# Designing a minibinder for a bacterial carrier domain

An exposed valine lies on a helix of the target, a bacterial carrier domain-containing protein, amid hydrophobic side chains bordered by acidic ones. An 83-residue helical minibinder is modelled against this surface. Nothing here comes from an assay: structures and effects on binding are all predictions.

Target sequence: METVIEQLKTIIADQLDANIERAEITREIPLLEDGLGLDSIMLVELISLVEETFHFQFDEDELDMAIFTNLDTLAAFVTAKQPLQTA

Starting binder: SPVQRAFLREVERLARTALIIFSLMGEERLVRLLKEFFRRALRTEEVKRMGRRATPGNVSRAATDAFVSILRGFRPEVERLNQ

A model of the two together, with the target as the first chain:
Amino acid sequence: METVIEQLKTIIADQLDANIERAEITREIPLLEDGLGLDSIMLVELISLVEETFHFQFDEDELDMAIFTNLDTLAAFVTAKQPLQTA
Amino acid sequence: SPVQRAFLREVERLARTALIIFSLMGEERLVRLLKEFFRRALRTEEVKRMGRRATPGNVSRAATDAFVSILRGFRPEVERLNQ
């Protein structure tokens, strides 16, 4: 259940080399300059790692900066892209 | 090889995503660097060498690792151009 949020925290804290402690990452903190401070290069790294980790691809016409507002908005998008369970 | 072509196709797709994000964020210098990189480097032996670790089962991971490495190389160039 918590796996999308926890997986996103792992990507940001451990895989981006952004010098961000996992404890700094909350659902509502902005990802970019007014929060965690990811720059444009780190954001693209994050996108690439999310696609690989969650096995989907952002379509070019879906790319909207609103998706990357905070952890909750990104997690909601990722969750909507996951395969549906049959039950 | 089919695996190498899949790797290069995936790196190219990741690059197109990056171009869109950099454009949305107003990163014109990164857009230029990325376009220059892919006009020259995507077709070079350097990128093909990066793809030799790719297998049918790990092409996406290999392409992601290669692309992240390429992006990180842009940092010094952007800092130098901002002088």

That valine is the target's V44, and the binder faces it with helices 1 and 4. Every step makes its mutations in the binder, on the best design so far.

## Step 1: F22G and E27K

Problem: F22 rests on target S40, I41 and V44, while E27, in the following loop, hydrogen-bonds to S40. What do glycine and lysine do here?

Solution: Predicted binding is greatly reduced, and the starting design stays. Neither new residue holds a steady contact. Lost aromatic packing, the lost hydrogen bond and a more flexible helix could all contribute.

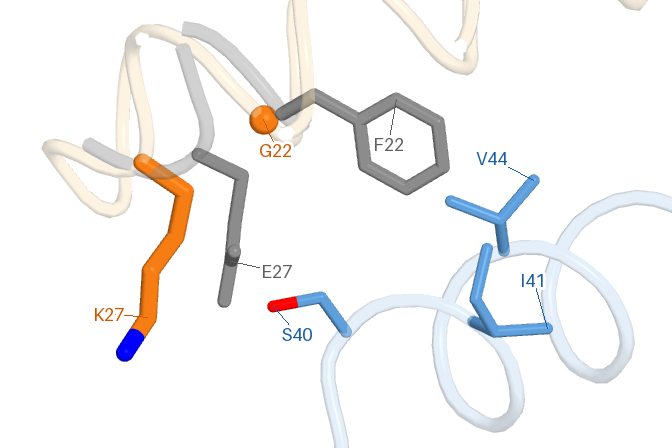
F22G and E27K, with old side chains gray, new ones orange and target S40, I41 and V44 blue. These views use one predicted model apiece and draw its polar contacts as dashes; a bond that most other predictions lack is treated as absent in the text.

## Step 2: R13K and L30N

Problem: R13 in helix 1 forms a salt bridge with target E51 and a hydrogen bond with Q57. L30 in helix 2 touches target I41. How do lysine and asparagine compare?

Solution: Predicted binding is essentially unchanged, and neither is kept. K13 preserves both polar links, which may explain the tolerance, while N30 only grazes target S40.

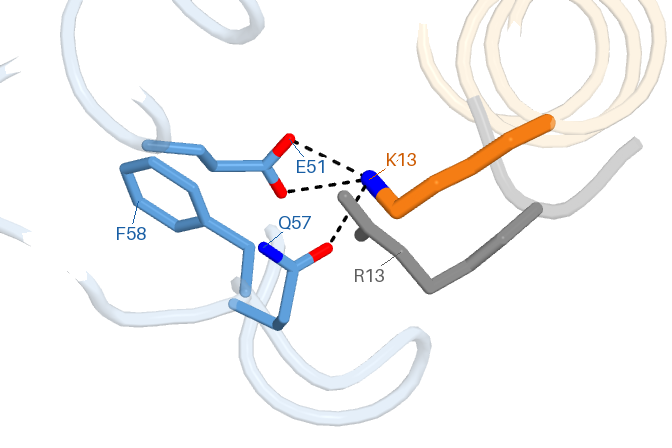
R13K beside target E51, Q57 and F58.

## Step 3: I20H and R75W

Problem: I20 in helix 1 lies against target E60 and L63. R75 in helix 4 pairs with target D39 and touches I41. What happens when both become aromatic?

Solution: The variant ranks about level and is set aside. H20 still meets target L63, but W75 has no steady partner, suggesting that the salt bridge is dispensable here.

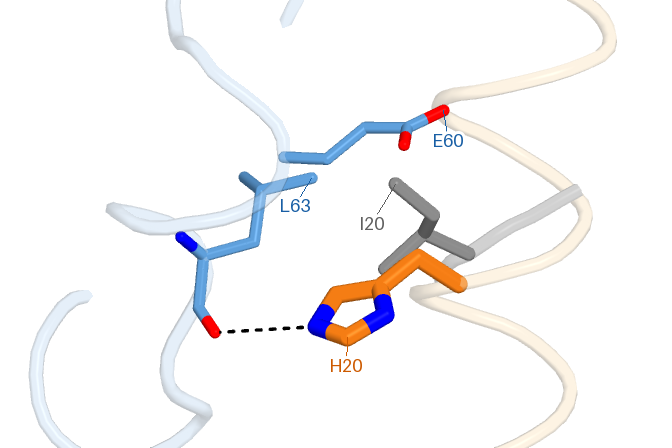
I20H near target E60 and L63.

## Step 4: R13S and T64V

Problem: R13 links to target E51 and Q57, and T64 in helix 4 contacts target S48 and E52. What is the effect of serine and valine?

Solution: Predicted affinity decreases, so both are dropped. S13 has no steady contact, and V64 merely brushes target E45 and S48. Since lysine is tolerated at 13, losing the charge is a plausible cause, though T64V may share the blame.

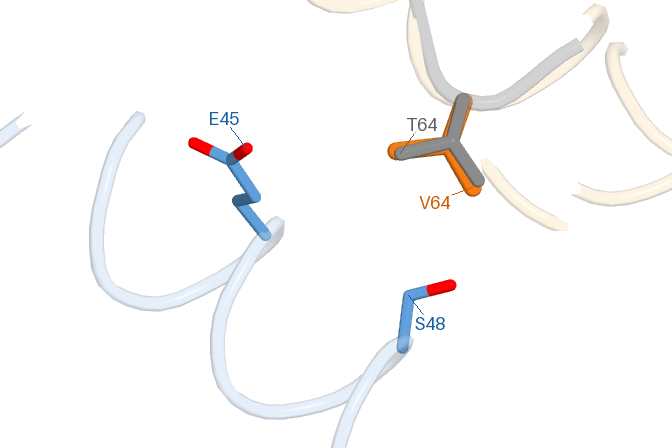
T64V by target E45 and S48, with the old binder laid onto the new pose.

## Step 5: A18G and R29E

Problem: A18 in helix 1 sits on target V44, while R29 in helix 2 has no steady partner. Does removing a methyl group and reversing a charge matter?

Solution: The predicted effect is neutral, and the start remains best. G18 scarcely reaches target V44 and E29 stays unengaged, so the methyl group seems to add little.

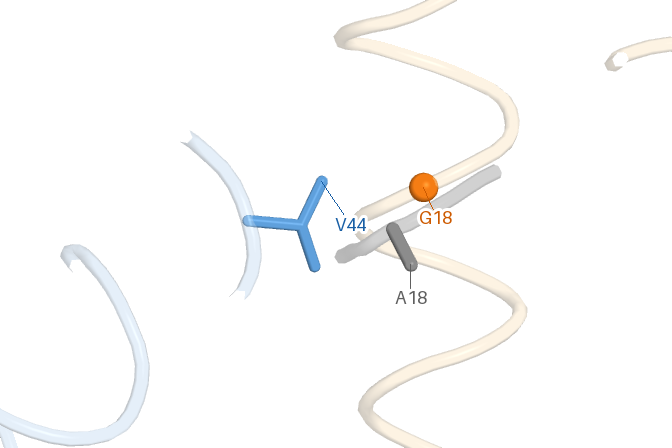
A18G opposite target V44.

## Step 6: L24Q

Problem: L24, late in helix 1, leans on target M65. How does a polar side chain fare?

Solution: Predicted affinity holds about steady, and leucine stays. Q24 hydrogen-bonds to the backbone of target L63, perhaps offsetting the lost packing.

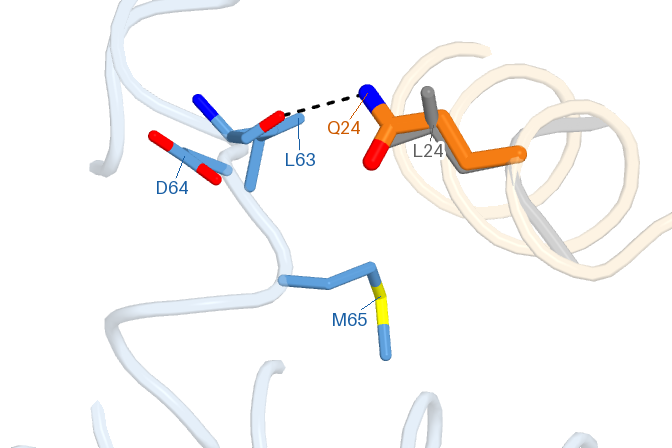
L24Q alongside target L63, D64 and M65.

## Step 7: T17S and L30Q

Problem: T17, midway along helix 1, touches target L63, and L30 touches target I41. What follows from serine and glutamine?

Solution: The variant ranks far lower and is discarded. It cannot be placed reliably on the target, so no contacts explain the drop. The earlier tolerance of L30N casts suspicion on T17S, but neither mutation is tested alone.

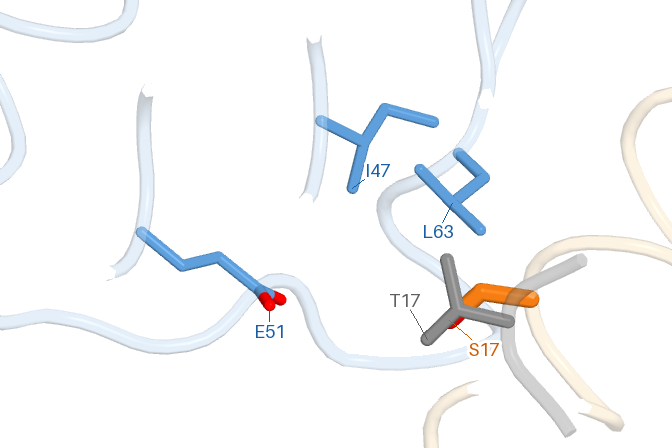
T17S with target I47, E51 and L63.

## Step 8: V68R

Problem: V68 in helix 4 lies against target E45. What does a long, positive side chain change?

Solution: Predicted binding is improved, and V68R is carried forward. R68 forms a salt bridge with target E45, contacts L49 and hydrogen-bonds to the Q15 backbone. Binder R72 trades that backbone for target D17. Charge pairing along this acidic edge probably helps in this design.

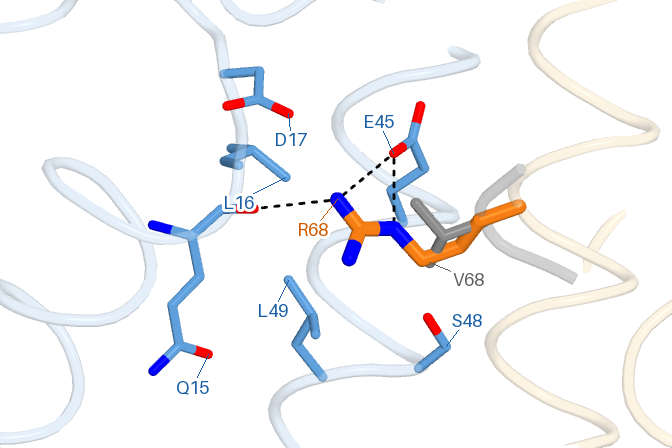
V68R among target Q15, D17, E45 and L49.

## Step 9: L30Y and F74H

Problem: L30 rests on target I41, which F74 in helix 4 just reaches. How do tyrosine and histidine perform there?

Solution: The predicted effect is negative, and neither is adopted. Both lack steady target contacts, and binder E10 now sits near the like-charged target E51. Thinner hydrophobic cover for target I41 is one possible reason.

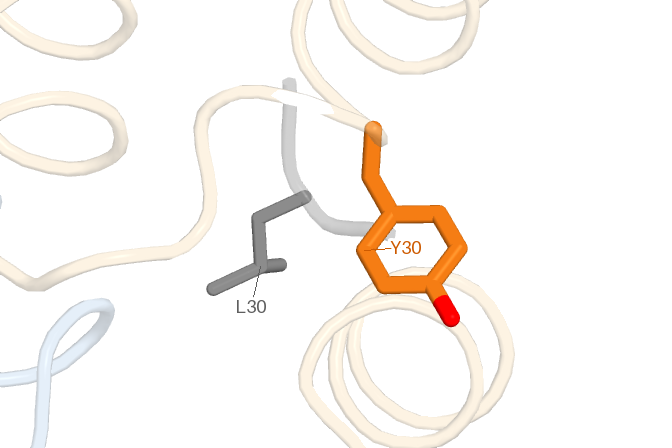
L30Y, with the old binder laid onto the new pose and no target residue close enough to draw.

## Step 10: R61K and F67L

Problem: In helix 4, R61 lightly touches target E52, and F67 skims target V44. What comes of two smaller residues of similar character?

Solution: Predicted affinity increases, and both join the best design so far. K61 settles against target E52, while L67 still only skims V44. These modest contact changes do not reveal which mutation matters.

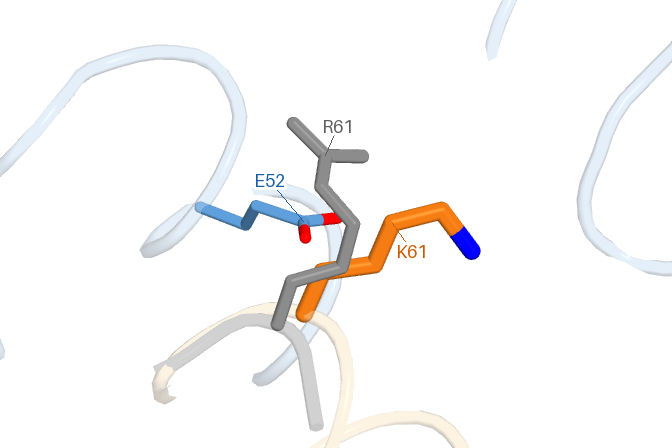
R61K next to target E52.

## Step 11: L34F and R68V

Problem: L34 in helix 2 has no steady target contact, whereas R68 engages target Q15, E45 and L49. What if 34 grows and 68 returns to valine?

Solution: The pair is predicted to boost binding, and both are kept. F34 stays off the target and V68 grazes target E45 and S48, while binder S60 and T64 gain contacts with target E52. Phenylalanine might adjust the packing between binder helices, but the contacts do not clearly explain the gain.

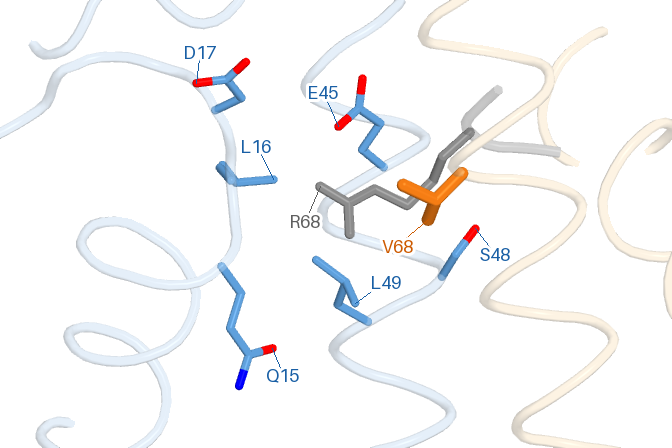
R68V facing target Q15, E45, S48 and L49.

## Step 12: E27L and V68R

Problem: E27 hydrogen-bonds to target S40, and V68 has faint contact with target E45 and S48. How do leucine and arginine fare in this background?

Solution: Predicted binding is about unchanged, so neither is retained. R68 regains its earlier partners, while L27 loses the hydrogen bond. The effects may cancel, or arginine's benefit may depend on its surroundings.

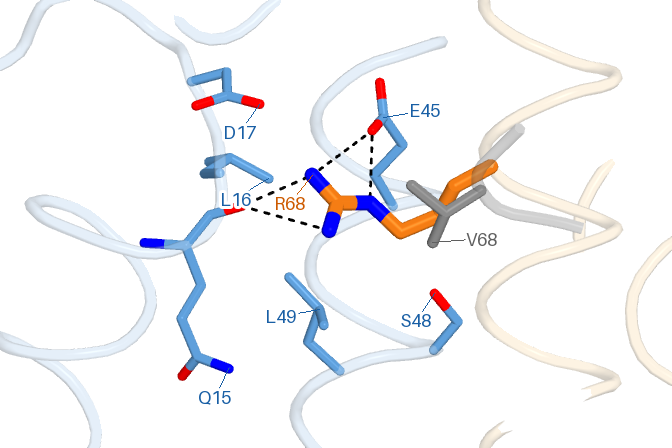
V68R with target Q15, E45 and L49.

## Step 13: K61R

Problem: K61 now hydrogen-bonds to target E52 through its backbone. Does restoring arginine make a difference?

Solution: The ranking hardly moves, and lysine stays. R61 makes the same bond, which needs no particular side chain. This hints that F67L matters more in step 10, although the background differs.

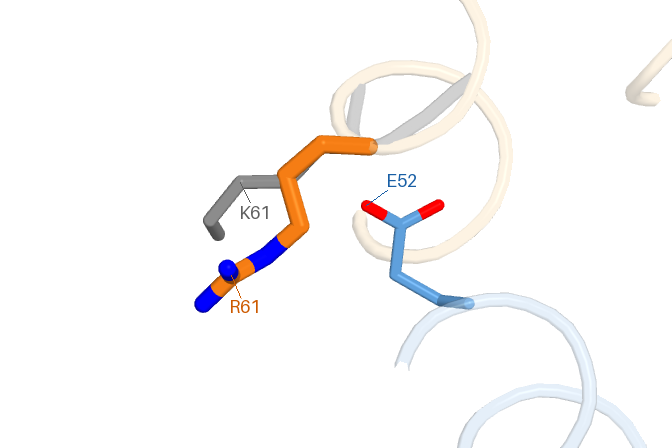
K61R beside target E52.

## Step 14: E27N and L71N

Problem: E27 bonds to target S40, and L71 in helix 4 spans target I41, V44 and E45. What do two asparagines bring?

Solution: They are predicted to diminish binding and are dropped. N27 has no steady contact, while N71 touches target V44 and hydrogen-bonds to the I41 backbone. That bond probably cannot replace leucine's broader packing, though the loop mutation may also count.

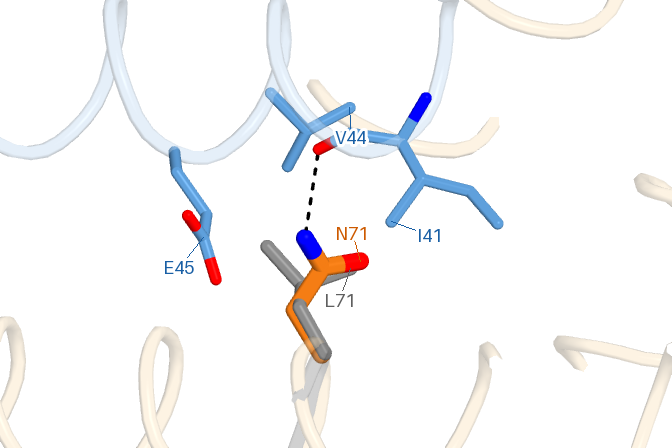
L71N against target I41, V44 and E45.

## Step 15: R39E and R43E

Problem: Binder R39 and R43 in helix 2 make no steady target contact. What does reversing both charges do?

Solution: Predicted affinity stays much the same, and the arginines remain. The glutamates also lack target partners, presumably lying too far from the acidic surface to be repelled.

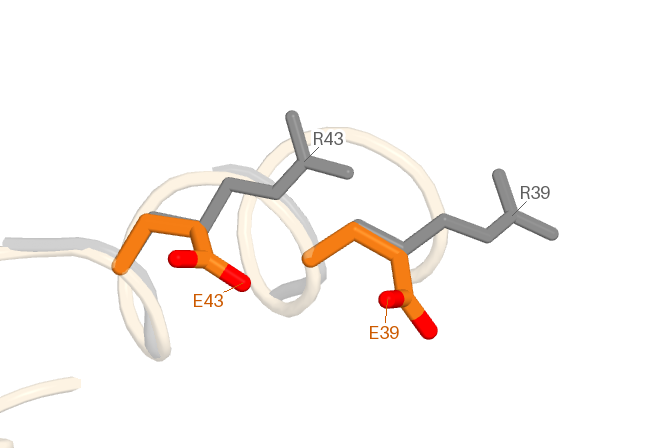
R39E and R43E, with no target residue near enough to draw.

## Step 16: E10A and R72K

Problem: E10 in helix 1 hydrogen-bonds to target Q57. R72 in helix 4 links to target E45 and the Q15 backbone. How do alanine and lysine compare?

Solution: The predicted effect is neutral, and neither is carried forward. A10 loses the contact, while K72 forms salt bridges with target D17 and E45. Either positive residue seems to suit position 72.

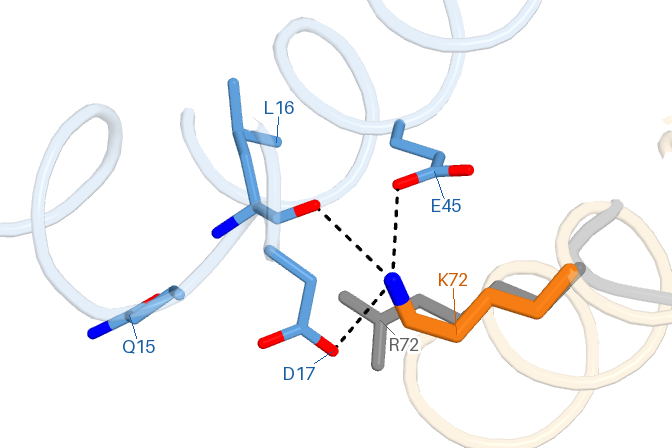
R72K near target Q15, D17 and E45.

## Step 17: I21E

Problem: I21 in helix 1 nestles among target L43, V44 and I47. What happens with glutamate there?

Solution: Predicted affinity decreases sharply, and isoleucine stays. The variant has no dependable modelled position on the target. Burying a charge among hydrophobic side chains is the likely cost.

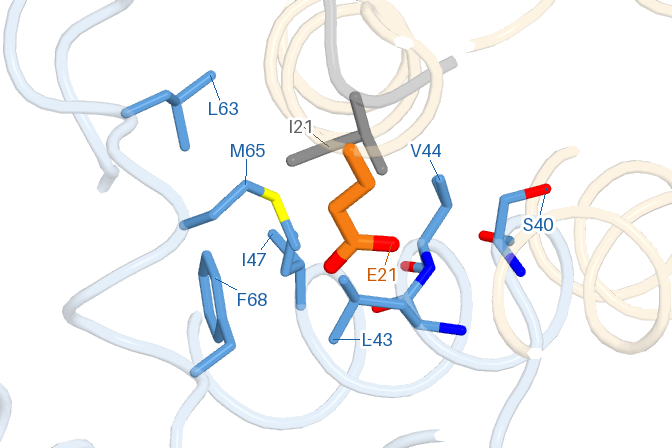
I21E laid onto the earlier design's pose, amid target L43, V44, I47, L63 and M65.

## What this target wants

The best design overall comes from step 11. It carries L34F, R61K and F67L, ranks far higher than the start and has a confidently predicted interface.

Final binder: SPVQRAFLREVERLARTALIIFSLMGEERLVRLFKEFFRRALRTEEVKRMGRRATPGNVSKAATDALVSILRGFRPEVERLNQ

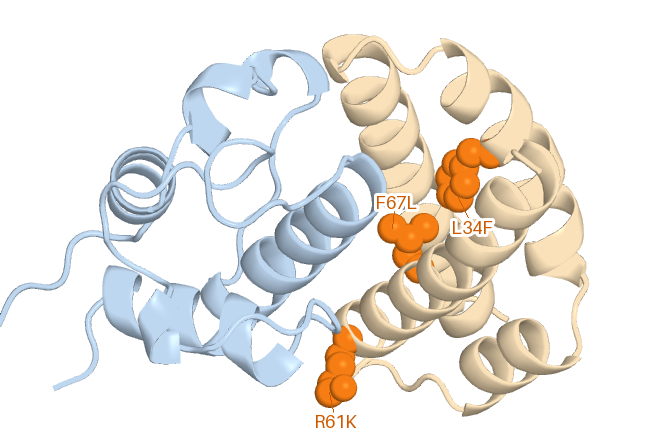
The final complex, with the target pale blue, the binder pale orange and side chains that differ from the start as orange spheres.

The predictions favor a hydrophobic center over target I41, L43, V44 and I47. Binder I21 has the clearest support. F22, T17 and L71 also appear to carry the interface, though each is changed only alongside another residue. L67 and F34 belong to favorable pairs despite little or no target contact.

Around that center, the predictions favor arginine or lysine at binder positions 13 and 72, facing target E51 and E45. Arginine at 68 helps in one background but is not required. Binder positions 18, 20, 24, 61 and 75 accept the replacements tried, as do 29, 39 and 43 away from the interface.

Above all, the predictions argue against a negative charge at binder position 21. More tentatively, they discourage trimming 13, 17 or 22, making 71 polar, or placing polar aromatics at both 30 and 74.